# Fitting a helical minibinder to a Crp/Fnr family regulator

How can a small protein cover a long, greasy surface while also satisfying the charged and polar groups along its edges? That is the problem posed by this site on a Crp/Fnr family transcriptional regulator from Rhodobacterales. Our binder approaches it with 67 residues, arranged as two helices joined by a loop.

Target sequence: MATGDRPLFKGAGHGGPQRAPPSRLQSFPIFSALSAESLAELAQGMREQQWGPGQLIFARGDAGDQMFAILSGRVRLTLSSARGREIVLRTLGPLDILGETALIDGEPRSADATAAEATSCLVLHRARFEAVAQRRPDIGMAMARHLCSNLRETNFQMESIALYDLQTRLVRFLLHTLAHMPDTGQGNLRRLTLSVSQAEVSAILGASRPKISQAFQTLISVGAIRRDGDALLCDMATLTDLCEGPAD

Starting binder: MFDDEKFELLLYYFFFFQEIARSFLKFFLKFFKKGNSSFEDLGEIQRDLFQAFYEFLNVFSRFFERQ

Predicted starting complex, target first:
């Protein structure tokens, strides 16, 4: 079996990660307002890398000298609780970035990042980011706006956990997920394919799996959602009405 | 009163917010101290940061008000 190490394609053993063309970066909201020169300089420093499902991208406590821009797949940012439960701080998908805080402040990674499915990212190293950001003020401003957006996202999660019951947290989660999806239709019914399992929803919302299952059933019973194959049909008016009912 | 999982989760988000804010402050000091960004752009970012902190404190106030 001496030929078992031959690649299926002649170039498979020679190539490193592919460079990103600048146009791929423009699709990312963080980079969308950058000048062509800034996009080109960032792209020169980026390389594509892949992870399989369940593969760790970085661990809490690692030195963090890279950031990642997700091209495809999904990444979970997680911690283990004192009771050993997985706590999901954020779930990130295509066109999101991660790993930038440790790259910026030089502190160890504050959470685990795990590929929830087959995931591909553009990877940018600290030295390149710092060099480009010093020359190109629009990159620095884009990062500042991104960090503010992350603070708002964190506030949303804190508000959900601190102030709302599980039913409302689930409604808020669905509406939030829908708001961050490309609009696939116009009208009251929107189709949602959740990329996370009910076990992951349990970790996100801080409730047991049976309570999550019951919360979903309640939404089905009142007509807020309906199963459609592997997706949910979401009644936006009903979900919005349910969201507007927290006690004052 | 407190669900132990709910309180623990809230604490982790509190520290996560603080890390992002700290990272922002270090970034601001490193990249904006030379004054090569527009004054209007810097003011916008400062207002957004203060609004995020105000919202953060408001969540805390409302949470403890309910205890």

All structures and binding outcomes here are computed, not measured. Each mutant is made from the working design, the best so far, and compared with it.

## 1. E19L and F27Q

Do E19L and F27Q do anything to binding? Yes, they are predicted to weaken it greatly. On the binder's first helix, F27 lies against target I104, F129, G140 and M143. Glutamine keeps M143 and hydrogen-bonds to the G140 backbone, but leaves I104 and F129. Meanwhile, L19 cannot make glutamate's hydrogen bond to target S110. Either loss could matter, and we discard both edits.

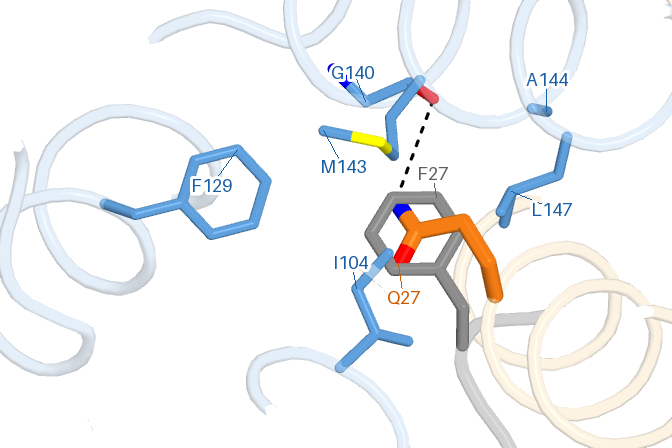
F27Q near target I104, F129, G140 and M143, with the old side chain gray, the new one orange and target residues blue. Dashes in these pictures mark polar contacts in a single prediction; some don't hold up in repeat predictions, and the text doesn't count them.

## 2. L9T and E19H

How does the L9T/E19H mutant bind compared with the working design? More tightly, the prediction says. In the first helix, T9 gives up leucine's contact with target I87, keeps I161 and hydrogen-bonds to R85. H19 trades the hydrogen bond with target S110 for one with T101, resting against both. Each side chain combines packing with polar bonding, which plausibly suits these mixed surroundings. The pair enters the working design.

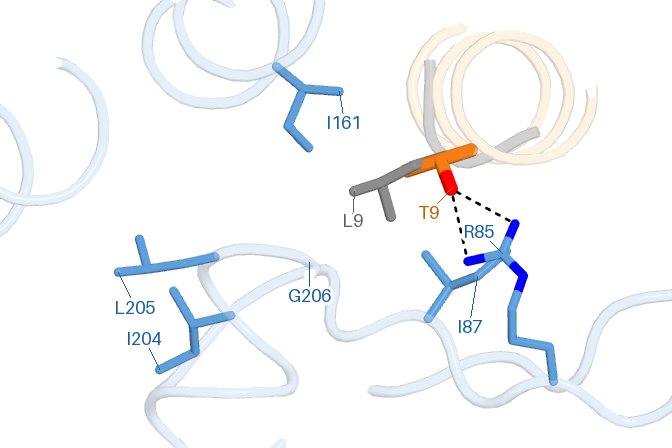
L9T beside target R85, I87 and I161.

## 3. E8H, F27Y and E44R

How does a mutant with E8H, F27Y and E44R fare? Far worse, by computation. H8 loses the salt bridge to target R85. On the second helix, R44 replaces a salt bridge to target R145 with a nearby like charge. Y27 keeps the ring's contacts and hydrogen-bonds to the G140 backbone. The charge changes are natural suspects, though tyrosine cannot be cleared. None is kept.

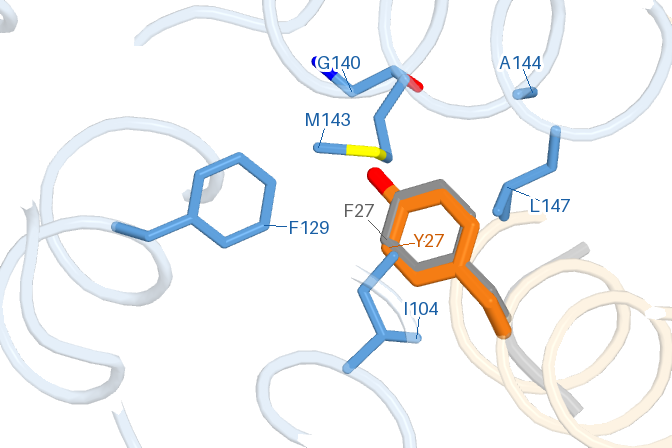
F27Y among target I104, F129, G140, M143 and A144.

## 4. L10Y

Does L10Y change binding at all? Not really, it is predicted to be neutral. Binder L10 touches target M158, I161 and A162, and tyrosine retains M158 and A162. This patch apparently accepts a larger side chain without rewarding it, so leucine stays.

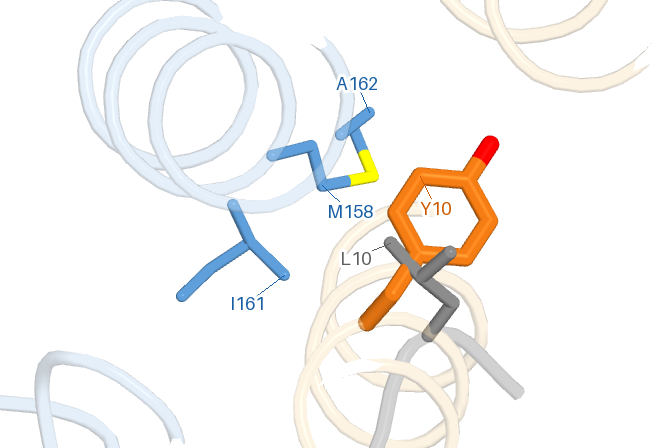
L10Y against target M158, I161 and A162.

## 5. F2M and N36H

How tightly does the F2M/N36H mutant bind? About as tightly as the working design, in the model. Neither residue at binder position 2 settles on the target, and in the connecting loop histidine meets target P137 just as asparagine does. Neither edit is adopted.

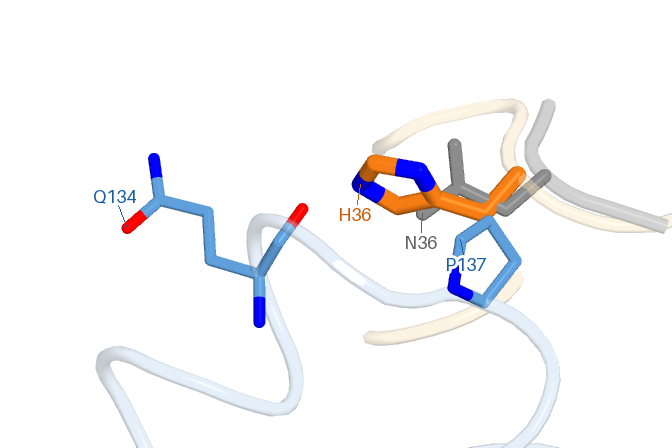
N36H near target Q134 and P137.

## 6. R66L

How does R66L fare? About equally, in the prediction. At the end of the second helix, leucine preserves arginine's contact with target L163 but loses the hydrogen bond to its backbone. That bond seems to contribute little. R66 remains.

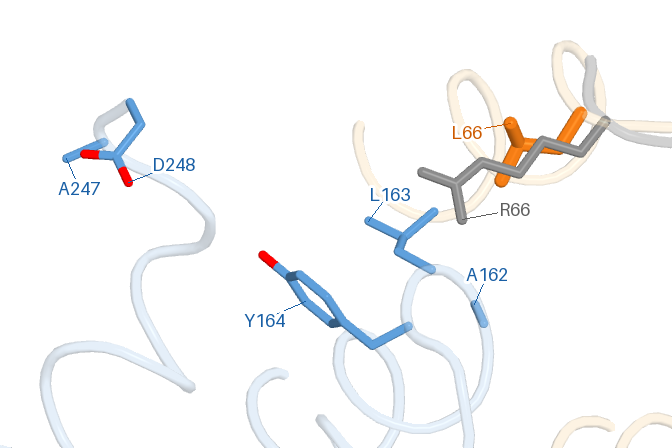
R66L beside target A162, L163 and Y164.

## 7. A52G

Does A52G affect binding? Yes, it is predicted to weaken it. The backbone hydrogen bond to target N155 survives, but the methyl group touching target L151 disappears. Lost packing probably explains the result, perhaps together with glycine's tendency to loosen a helix. We keep alanine.

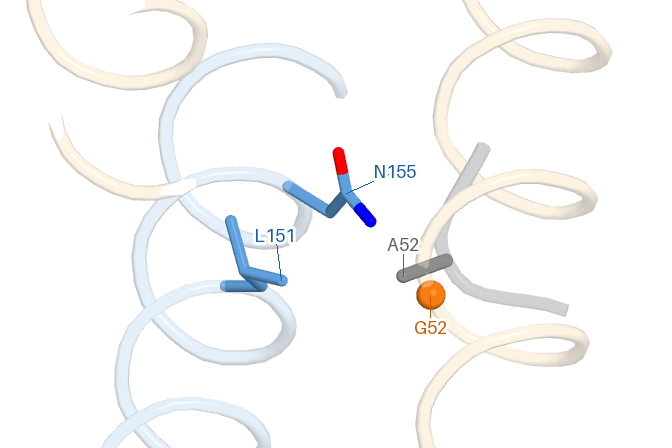
A52G next to target L151 and N155.

## 8. V59I

How does V59I bind relative to the working design? It is modelled to bind more tightly. On the second helix, valine touches target M158 and E159, while isoleucine also reaches N155. The added carbon likely fills spare room along the target helix. I59 is carried forward.

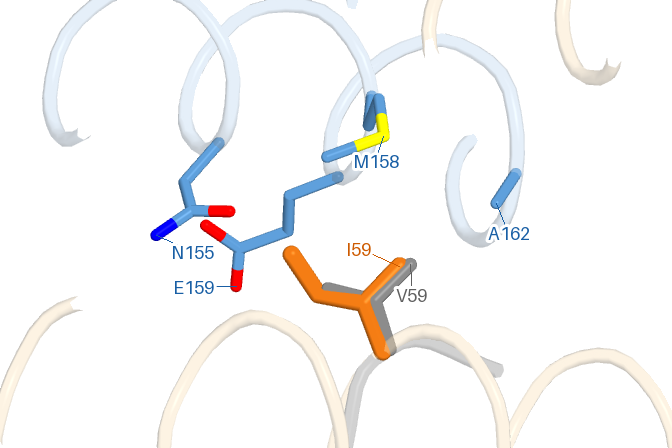
V59I against target N155, M158 and E159.

## 9. F31Y

What becomes of the F31Y mutant? Its predicted binding is about the same. Late in the first helix, phenylalanine rests on target P137, G140 and M141. Tyrosine keeps G140, shifts toward A133 and hydrogen-bonds to the backbones of A133 and Q134. The new bonds may merely offset the lost packing. F31 stays.

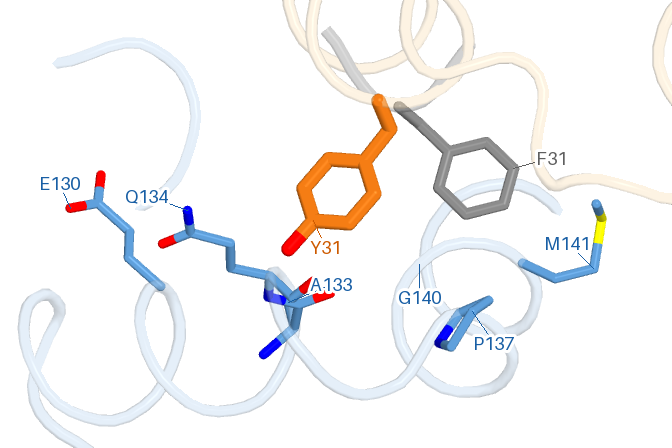
F31Y among target A133, Q134, P137, G140 and M141.

## 10. F2L, K30R and R66S

Do F2L, K30R and R66S make a difference? Not really, the computed effect is neutral. Where binder K30 only grazes target E130, arginine forms a salt bridge and also hydrogen-bonds to the I104 backbone. S66 lets go of target L163, and position 2 remains unengaged. Gains and losses may cancel, or all may be small. The working design is unchanged.

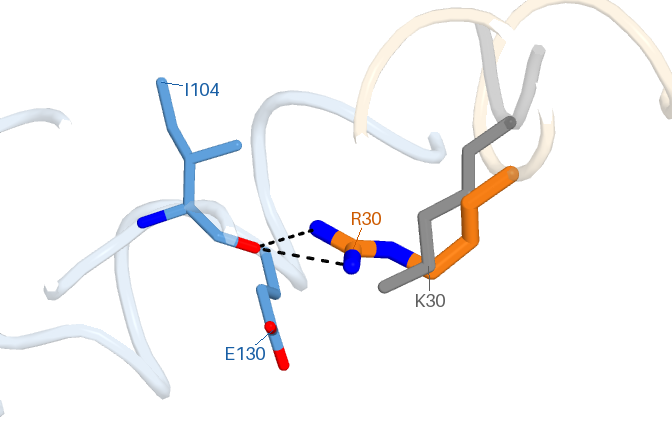
K30R with target I104 and E130.

## 11. F24M, L49K and F56W

How well does the F24M/L49K/F56W mutant bind? More weakly than the working design, the model says. In the first helix, M24 retains phenylalanine's contacts with target L147 and C148 but loses A144. In the second, K49 puts a charge where leucine skims target C148 and L151, and W56 adds bulk while still touching only M158. Any of these could be costly, and all are dropped.

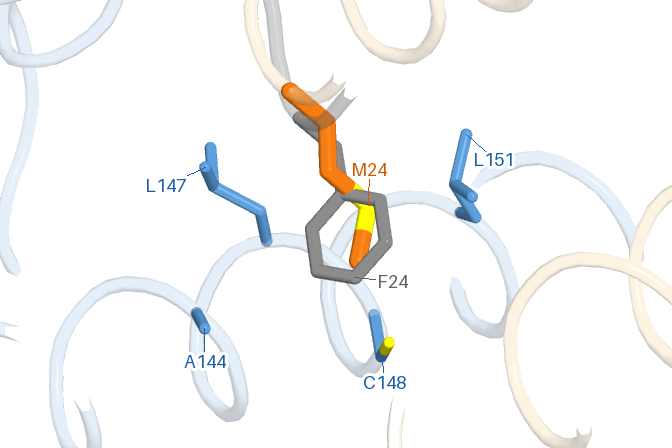
F24M near target A144, L147, C148 and L151.

## 12. D4Q

How does D4Q fare? About equally, by prediction. Near the start of the first helix, both aspartate and glutamine only brush target R83, suggesting that this charge does little in the working design. D4 remains.

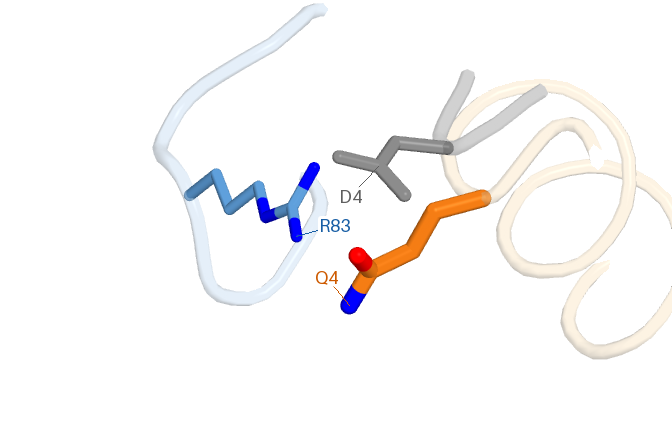
D4Q near target R83.

## 13. F24L and S37V

Do F24L and S37V alter binding? Yes, they are predicted to strengthen it. L24 keeps target A144 and L147 and releases C148, which binder I45 now touches. In the loop, valine is as marginal to target M141 as serine. Compact leucine may let the helices settle better, holding A144 where methionine does not, but it is never tested alone. Both edits go forward.

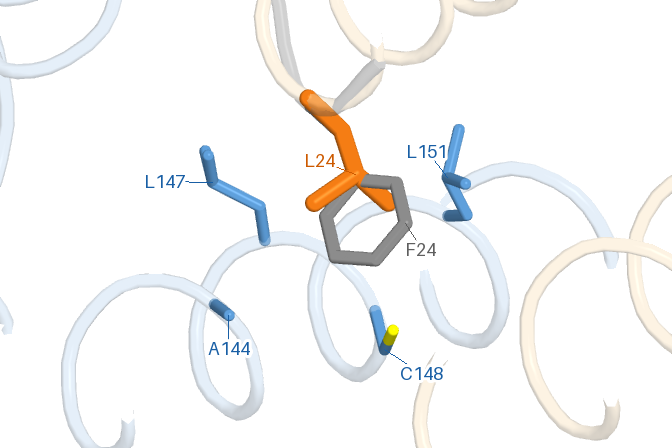
F24L among target A144, L147, C148 and L151.

## 14. Y12G and Y13F

How does the Y12G/Y13F mutant compare? It is expected to bind much as the working design does. G12 gives up tyrosine's packing with target L79, S81 and I87 and its hydrogen bond to the A82 backbone. F13 loses the bond to the target's V88 backbone but adds T154 and I161 contacts, and binder E8 gains a salt bridge to R83. Compensation is possible, though the contacts do not readily explain why losing a whole ring costs so little. Both tyrosines stay.

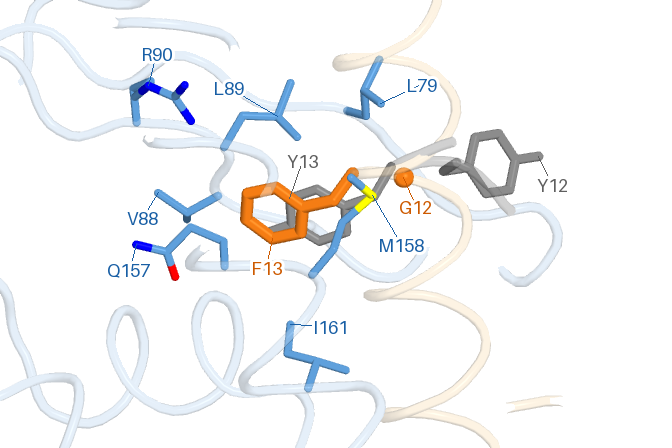
Y12G and Y13F near target L79, V88, L89, Q157, M158 and I161.

## 15. N36K

How does N36K fare? About equally, in the calculation. This loop asparagine only skims target Q134 and P137, and lysine finds no lasting partner. As with histidine, little seems to be at stake, and N36 remains.

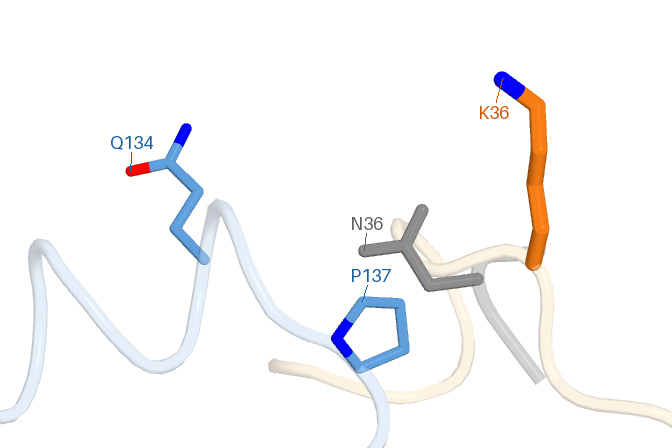
N36K near target Q134 and P137.

## 16. L10G, F32V and D41S

Do L10G, F32V and D41S change binding? Yes, they are predicted to weaken it sharply. G10 strips away packing with target M158, I161 and A162. On the second helix, S41 keeps target M141 but loses the salt bridge to R145. Position 32 has no stable target contact either way. Since tyrosine is tolerated at position 10, losing bulk there is a plausible cause, though it is not isolated. We keep none.

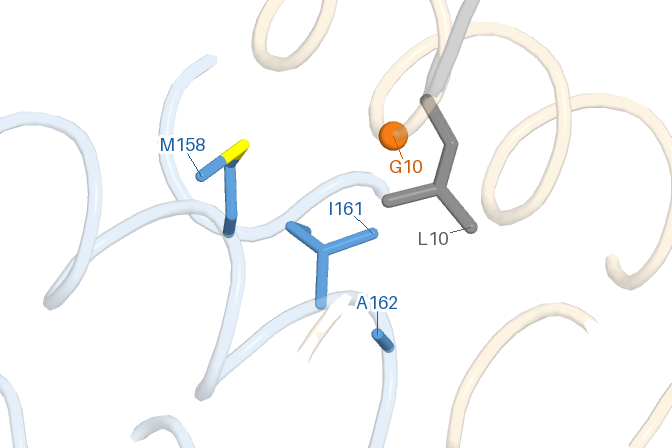
L10G beside target M158, I161 and A162.

## 17. E5A, V37A and F56N

How does the E5A/V37A/F56N mutant bind? More tightly than the working design, the model predicts. A5 loses glutamate's salt bridge to target R85 but keeps the backbone hydrogen bond, and A37 remains peripheral to M141. N56 exchanges packing against target M158 for a hydrogen bond to N155. A small polar residue may suit this spot better than phenylalanine or tryptophan, although the credit cannot be divided. Binder D41 also loses its bridge to R145, so that bridge looks dispensable. All three edits are kept.

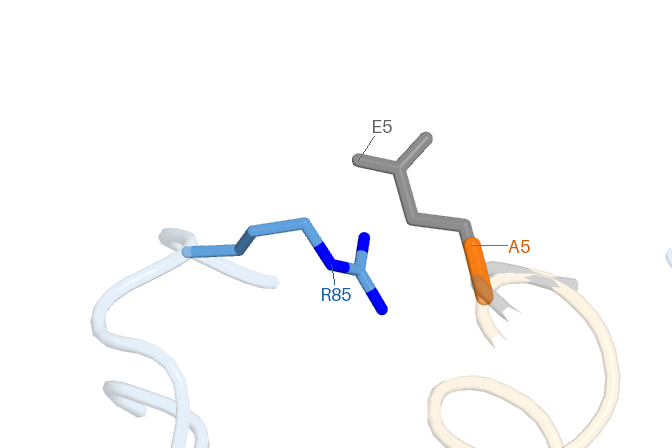
E5A beside target R85.

## What does this target want?

The best design is mutant 17, which carries E5A, L9T, E19H, F24L, S37A, F56N and V59I and is predicted to bind far better than the start.

Final binder: MFDDAKFETLLYYFFFFQHIARSLLKFFLKFFKKGNASFEDLGEIQRDLFQAFYENLNIFSRFFERQ

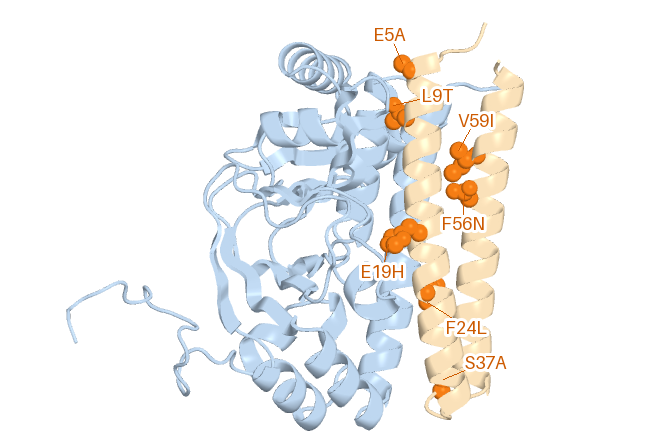
The final complex, with the target pale blue, the binder pale orange and side chains that differ from the start as orange spheres.

The predictions favor a closely fitted nonpolar core. The clearest evidence comes from single edits: binder A52 supplies a methyl group to target L151, and I59 reaches along N155, M158 and E159. Grouped edits suggest keeping leucine or similar bulk at binder position 10, leucine at 24 against target A144 and L147, and phenylalanine at 27 against I104 and M143. Binder F16, F17, I20 and I45 also line the modelled interface, but are untested.

Around that core, the predictions favor designs with well-placed polar groups: binder T9 at target R85, H19 at T101 and N56 at N155, with glutamates at 8 and 44 facing R85 and R145. The edits tried at binder positions 2, 4, 36 and 66 make little computed difference.

The models argue against glycine at binder position 52 and, less certainly, against glycine at 10, polar groups at 27 and a positive charge facing target R145. An extra hydrogen bond or salt bridge does not by itself guarantee better predicted binding.